Designing a minibinder against dimethylmenaquinone methyltransferase

The target was dimethylmenaquinone methyltransferase: MTFQECAEIKEILLAKREELANRLERIKDNLIGGHSADSQEQAQELENAEVMDALGNETRLELSHIAQALQKIKDDTYGICVTCDEKIPVARLKAYPFAERCIRCATAEETKSAR

The starting binder was: SLLRRKLREAANILGEVFKEAGVSEDDVKEMKKLIEKGKFDEAVKVIKERGLSKDLIPSVRFYHKYHLQN

Backbone model:
């Protein structure tokens, strides 16, 4: 992977990290609402909090994947298949930046899991 | 339009992924046409129906989600 290609993917990841961090902050703000003494409003607040918790968990998981990719870029190990140690093609990484395996190794893993 | 340009770019990038996976030229062309029309779920169906590498499915779906829906 060239410097330019890696820099392009890094820019996408950094932009997405900022977007998701902002989303997580808004989710936290929605969870820090006051509580009503009205039981009907409390029931609605609990349902909203459950939705916000689920969105927060998904957002944190995505941020974790981004952090792992950025760390690999920093360590110069980004884009290396964990099974065969060959470079993952740039087009695959552009399409799926979190890919840990080349297509061939990933297909082999799907077969094992499907059993 | 901006959307049409983004769909053409998606088709080019994903077409390269399909070629690297050893997908036939005819199947690549067909899936690129579907992607250019925004029919990402139909491209996924082609992958499943023709026994292509199932790992191509995350590439199609992630690209759609990350680059075109938000």
């Amino acid at each position: 992977m060239t410097f330019q290609e890696c820099a392009e993917i890094k820019e996408i990841l950094l932009a997405k990290r900022e977007e998701l961090a902002n989303r997580l902050e808004r989710i936290k703000d929605n969870l820090i609402g006051g509580h009503s003494a009205d039981s009907q409003e409390q029931a609605q607040e609990l349902e909203n909090a459950e939705v916000m918790d689920a969105l927060g968990n998904e957002t944190r998981l995505e941020l974790s994947h981004i952090a792992q990719a950025l760390q690999k870029i920093k360590d110069d190990t980004y884009g290396i298949c964990v099974t065969c140690d060959e470079k993952i093609p740039v087009a695959r990484l552009k399409a799926y930046p979190f890919a840990e395996r080349c297509i061939r190794c990933a297909t082999a893993e799907e077969t094992k899991s499907a059993r | 339009s901006l959307l049409r340009r983004k769909l053409r770019e998606a088709a080019n990038i994903l077409g390269e992924v399909f070629k690297e996976a050893g997908v036939s030229e005819d199947d690549v062309k067909e899936m690129k046409k579907l992607i250019e029309k925004g029919k990402f779920d139909e491209a996924v169906k082609v992958i499943k129906e023709r026994g292509l590498s199932k790992d191509l499915i995350p590439s199609v779906r992630f690209y759609h989600k990350y680059h075109l829906q938000n």

All structures and effects on binding were computed, not measured, and each outcome reflects how a structure predictor rated the interface.

The first design, Y63W, scored far below the starting binder. Tyr63, on the binder's fourth helix, had rested against target Ala95. With tryptophan there, the binder could not be placed reliably, perhaps because the larger ring did not fit.

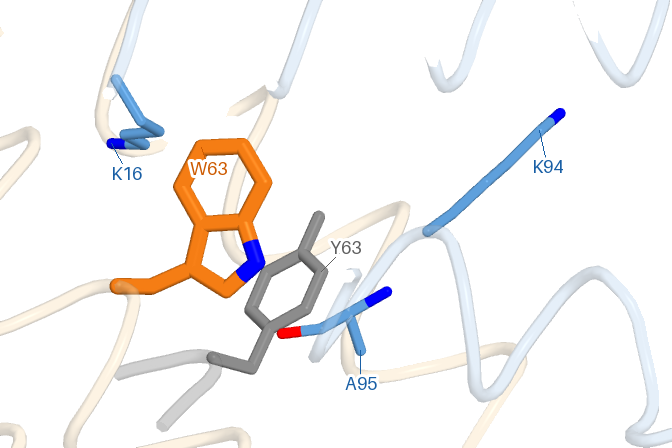
Y63W, with the old side chain in gray, the new one in orange, and target Lys16, Lys94 and Ala95 in blue. Here and below, any dashes link polar atoms that lie close in one sampled model; the text goes by what most predictions agree on, which may be fewer bonds.

Y66R weakened the modelled interaction. Binder Tyr66, also on helix 4, had lain against target Lys16 and Glu62 and hydrogen-bonded to the latter. Arginine could in principle pair with that glutamate, but no dependable complex emerged.

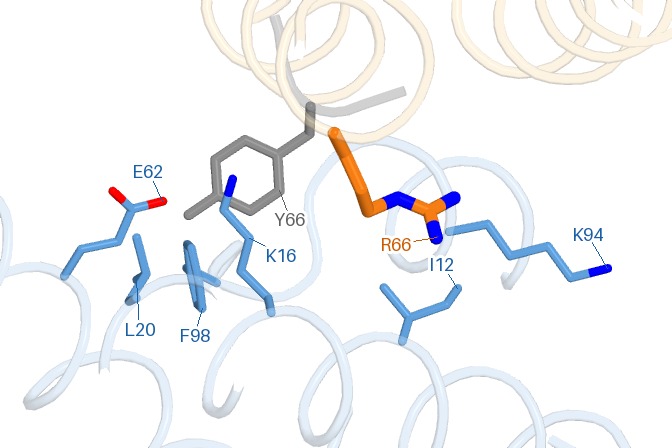
Y66R among target residues including Ile12, Lys16, Glu62 and Phe98.

F62N and Y66W together strengthened predicted binding and were carried forward. Binder Phe62 had touched target Tyr96 and Phe98; Asn62 kept the Tyr96 contact and hydrogen-bonded to the backbone of target Ala95. Binder Trp66 preserved the bond to target Glu62 while spreading across target Ile12, Leu13, Lys16, Ile66, Pro97 and Phe98. A broad ring with a hydrogen-bond donor plausibly suited this largely nonpolar patch, though this design could not separate the two substitutions.

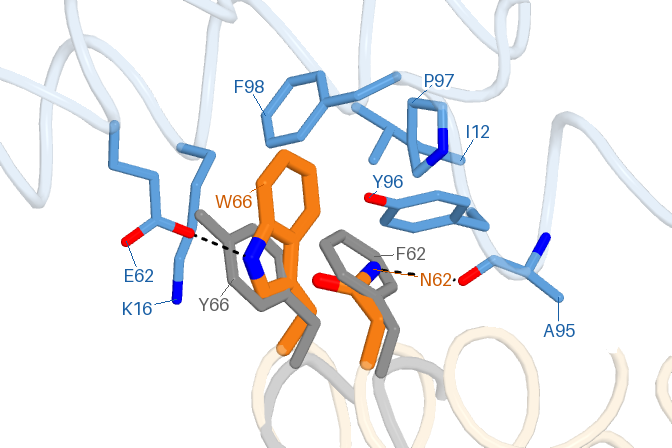
F62N and Y66W with target Ile12, Lys16, Glu62 and Ala95 through Phe98.

I13V scored level with the best design so far and was not kept. On the binder's first helix, Ile13 had leaned on target Lys94, whereas the shorter valine only grazed target Ala91, Lys94 and Ala95. Elsewhere, binder Asp55 gained a backbone hydrogen bond with target Glu110.

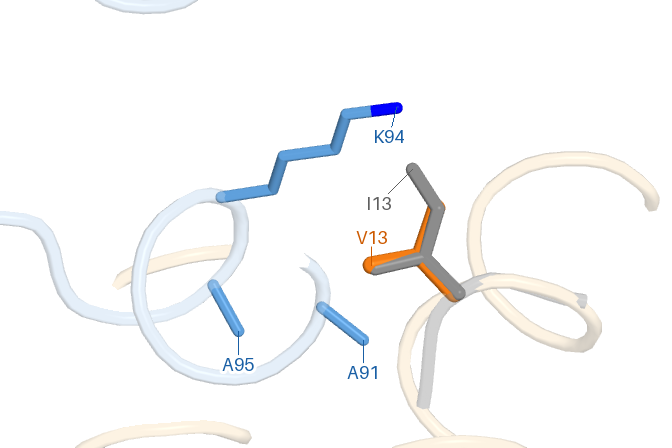
I13V beside target Ala91, Lys94 and Ala95.

With W66H, predicted binding was much weaker, and the binder's placement became uncertain. The smaller, more polar histidine probably could not replace tryptophan's contacts around target Ile12, Leu13 and Phe98.

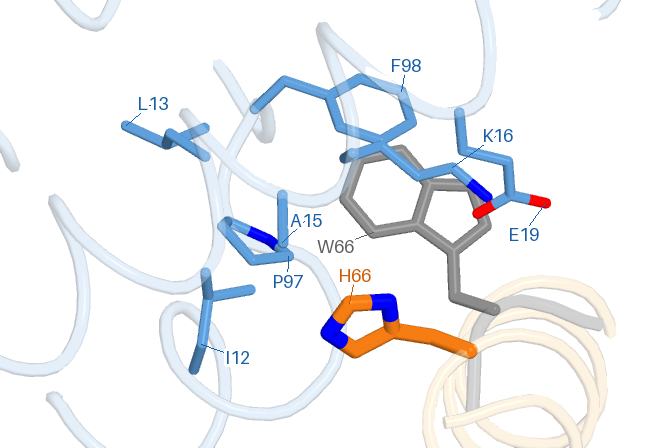
W66H among target residues including Ile12, Leu13, Lys16 and Phe98.

K65I scored below the best design so far. Lys65, on binder helix 4, had formed a salt bridge with target Glu62, while isoleucine found no steady partner. Losing the charge pair was the likely cost, although binder Asp55 gained a backbone hydrogen bond with target Glu110.

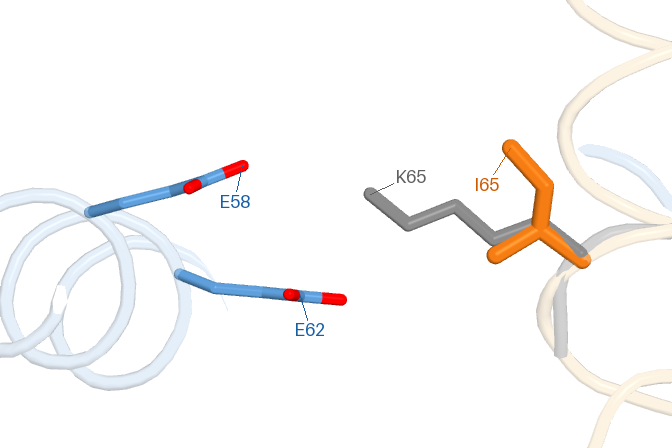
K65I near target Glu58 and Glu62.

The modelled interaction got weaker with A21V. At this site on binder helix 1, both alanine and valine touched target Ile103, so the contacts did not explain the result. Branched valine may have fitted the space or the helix less well.

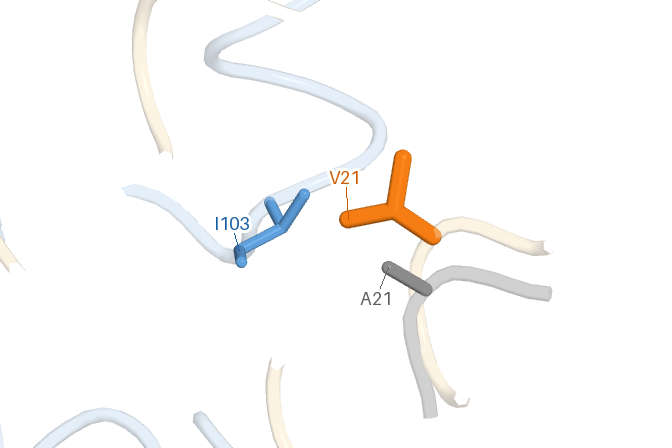
A21V next to target Ile103.

L14F made the modelled interaction stronger and joined the best design so far. Leu14, on binder helix 1, had only brushed target Ala95, whereas phenylalanine settled against it, possibly filling a gap. Binder Tyr63 lost its contact with that alanine, while binder Ser53 and Asp55 gained hydrogen bonds with target Glu110.

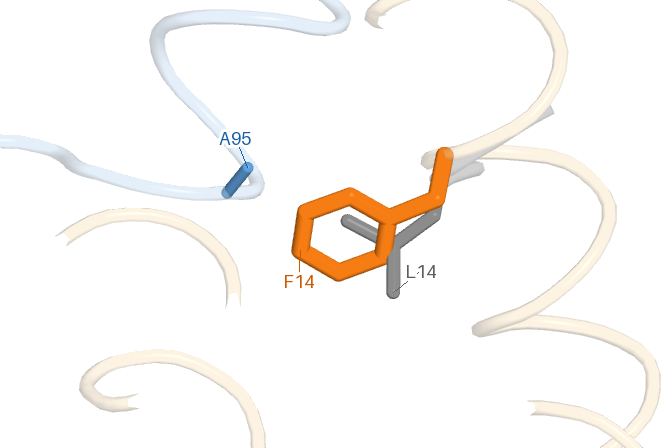
L14F next to target Ala95.

The pair F14H and D55N scored far below the best design so far, leaving no trustworthy model of the complex. Binder Phe14 had covered target Ala95, and Asp55, on binder helix 4, had formed a salt bridge with target Arg92 while touching target Ile103 and Ala106. The more polar ring, the lost charge or both could have been responsible.

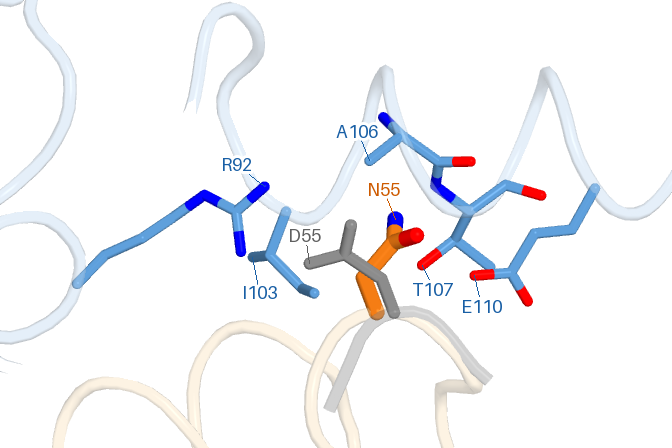
D55N laid onto the earlier design's pose, with target Arg92, Ile103, Ala106, Thr107 and Glu110.

Combining I13R and E16R weakened predicted binding greatly. Binder Ile13 had contacted target Lys94, and binder Glu16 had just reached target Ala91. No reliable arrangement was found, possibly because the added positive charge was unfavorable near the target's Lys94.

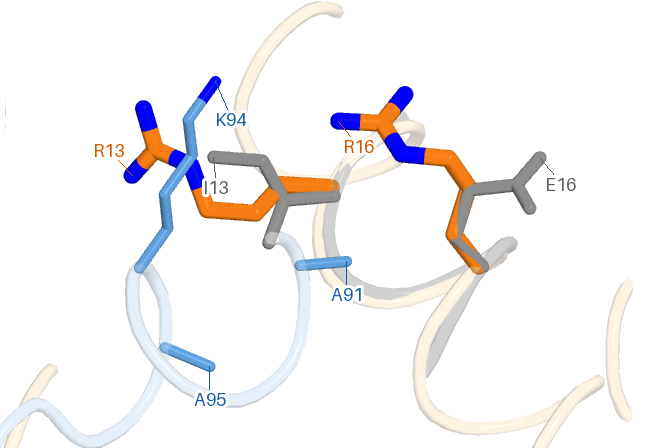
I13R and E16R laid onto the earlier design's pose, with target Ala91, Lys94 and Ala95.

W66Y made the modelled interaction much weaker. Tyrosine still hydrogen-bonded to target Glu62 but lost tryptophan's contacts with target Leu13 and Ile66. New contacts from binder Ile13 to target Ala91 and from binder Tyr63 to target Ala95 did not compensate. Because binder Asn62 remained, this reversal showed that tryptophan mattered to the prediction in its own right.

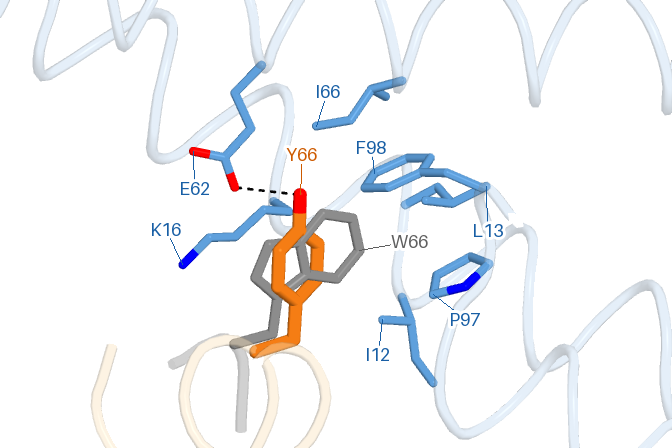
W66Y among target residues including Leu13, Lys16, Glu62 and Ile66.

K65R left predicted binding about the same, and lysine stayed. Both side chains formed a salt bridge with target Glu62, suggesting that positive charge mattered more here than exact shape.

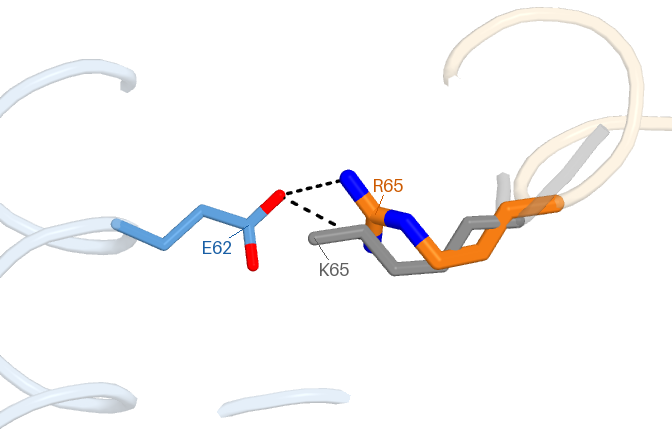
K65R beside target Glu62.

The H67Q design scored far below the best design so far. His67, on binder helix 4, had sat against target Ile12, which glutamine hardly reached. Binder Trp66 lost its own contact with that isoleucine, so the histidine ring may also have helped seat its neighbor.

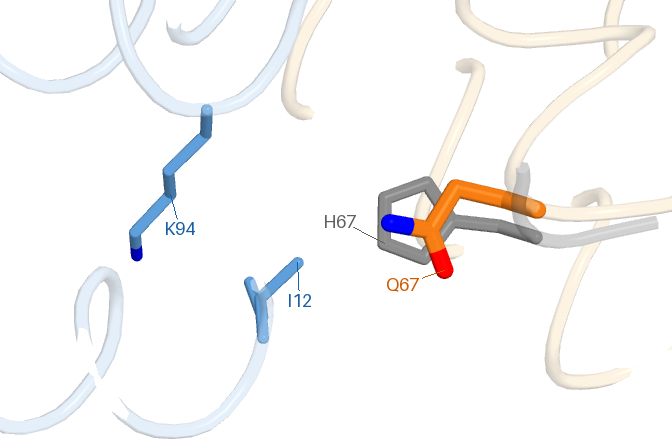
H67Q with target Ile12 and Lys94.

Predicted binding was far weaker after I13Y. The binder's isoleucine had fitted against target Lys94, but with tyrosine no convincing complex formed. The rigid ring may have been too bulky for this site.

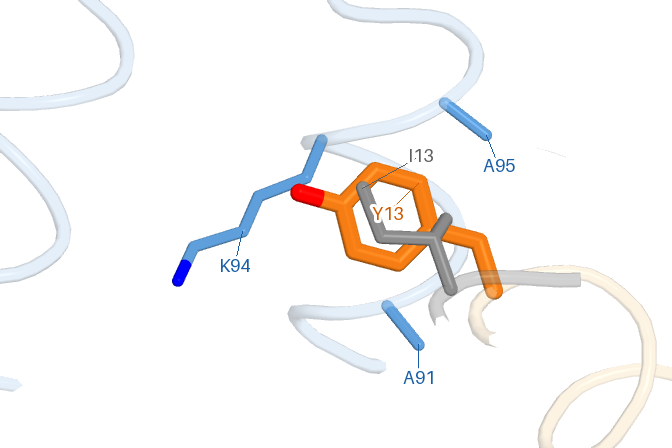
I13Y near target Ala91, Lys94 and Ala95.

I13V, now made in a binder carrying Phe14, scored below the best design so far. Valine again traded packing against target Lys94 for glancing contacts with target Ala91, Lys94 and Ala95. The same substitution had been neutral earlier, so its cost apparently depended on the rest of the interface.

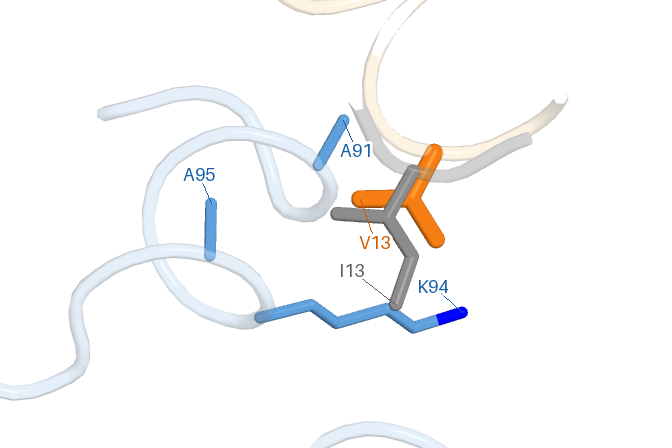
I13V with target Ala91, Lys94 and Ala95.

With P58L, the modelled interaction got stronger, and the substitution was kept. Both residues, on binder helix 4, lay against target Tyr96. Elsewhere, binder Ile13 gained contact with target Ala95 and binder Leu56 with target Ile103, while binder Ser53 lost its hydrogen bond to target Thr107. Proline constrains the backbone, so replacing it may have let the helix settle differently.

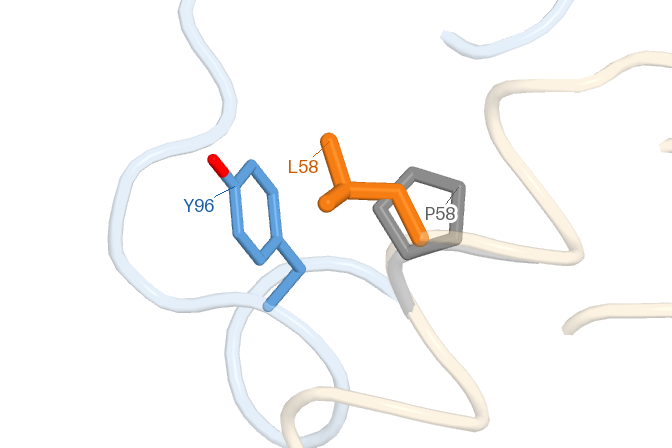
P58L beside target Tyr96.

I13L made little difference to predicted binding and was not adopted. Leucine kept isoleucine's contacts with target Lys94 and Ala95 and added target Ala91, while binder Asp55 no longer lay close to the like-charged target Glu110. Either nonpolar side chain of this size seemed adequate.

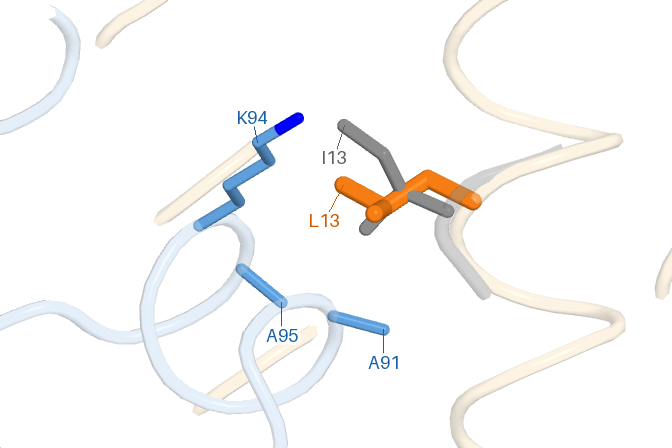
I13L near target Ala91, Lys94 and Ala95.

W66D weakened the modelled interaction. Aspartate formed a salt bridge with target Lys16, but gave up tryptophan's broad packing and brought negative charge near target Glu62. The salt bridge may have softened the loss, though histidine and tyrosine, which cost more, had been tested in different backgrounds.

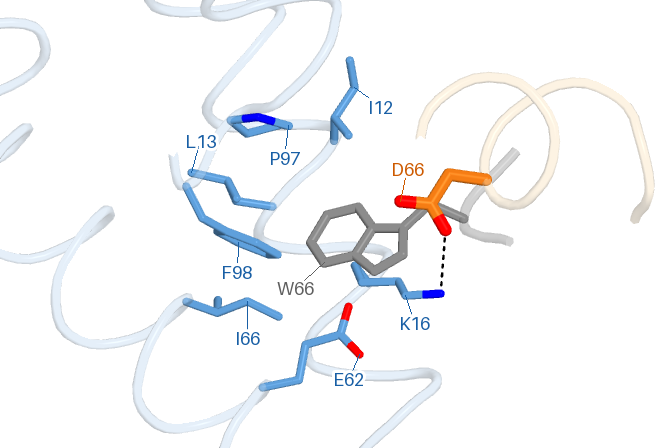
W66D among target residues including Ile12, Lys16, Glu62 and Phe98.

The best design overall carried L14F, P58L, F62N and Y66W, had a confidently predicted interface, and scored far above the start: SLLRRKLREAANIFGEVFKEAGVSEDDVKEMKKLIEKGKFDEAVKVIKERGLSKDLILSVRNYHKWHLQN

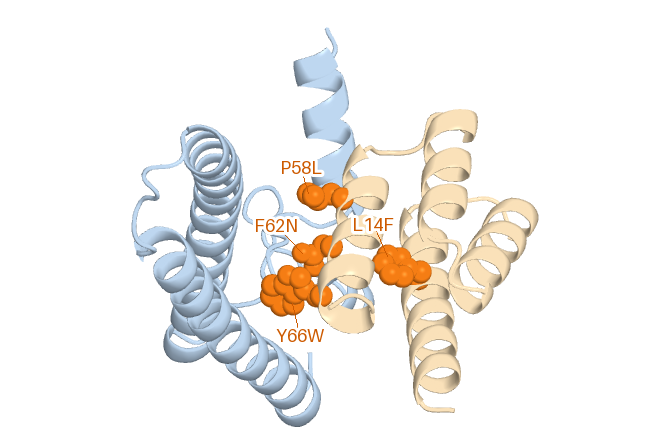
The final complex, with the target in pale blue, the binder in pale orange, and side chains that differ from the start as orange spheres.

On binder helix 4, the predictions favored tryptophan at position 66, covering the patch around target Ile12, Leu13, Ile66 and Phe98 and hydrogen-bonding to target Glu62. They favored flanking it with histidine at 67, against target Ile12, and a positive residue at 65, paired with target Glu62. Binder Leu58 and Asn62 met target Tyr96, although the asparagine was never tested alone. Binder Asp55 paired with target Arg92, but its contribution was likewise not isolated.

On binder helix 1, the predictions favored nonpolar side chains of the appropriate size: isoleucine or leucine at 13 against target Lys94, phenylalanine at 14 against target Ala95, and alanine at 21 against target Ile103. The binder changes they argued against were tyrosine or valine at 13, arginines at 13 and 16 together, histidine at 14 combined with asparagine at 55, valine at 21, tryptophan at 63, isoleucine at 65, glutamine at 67, and every tested replacement of Trp66.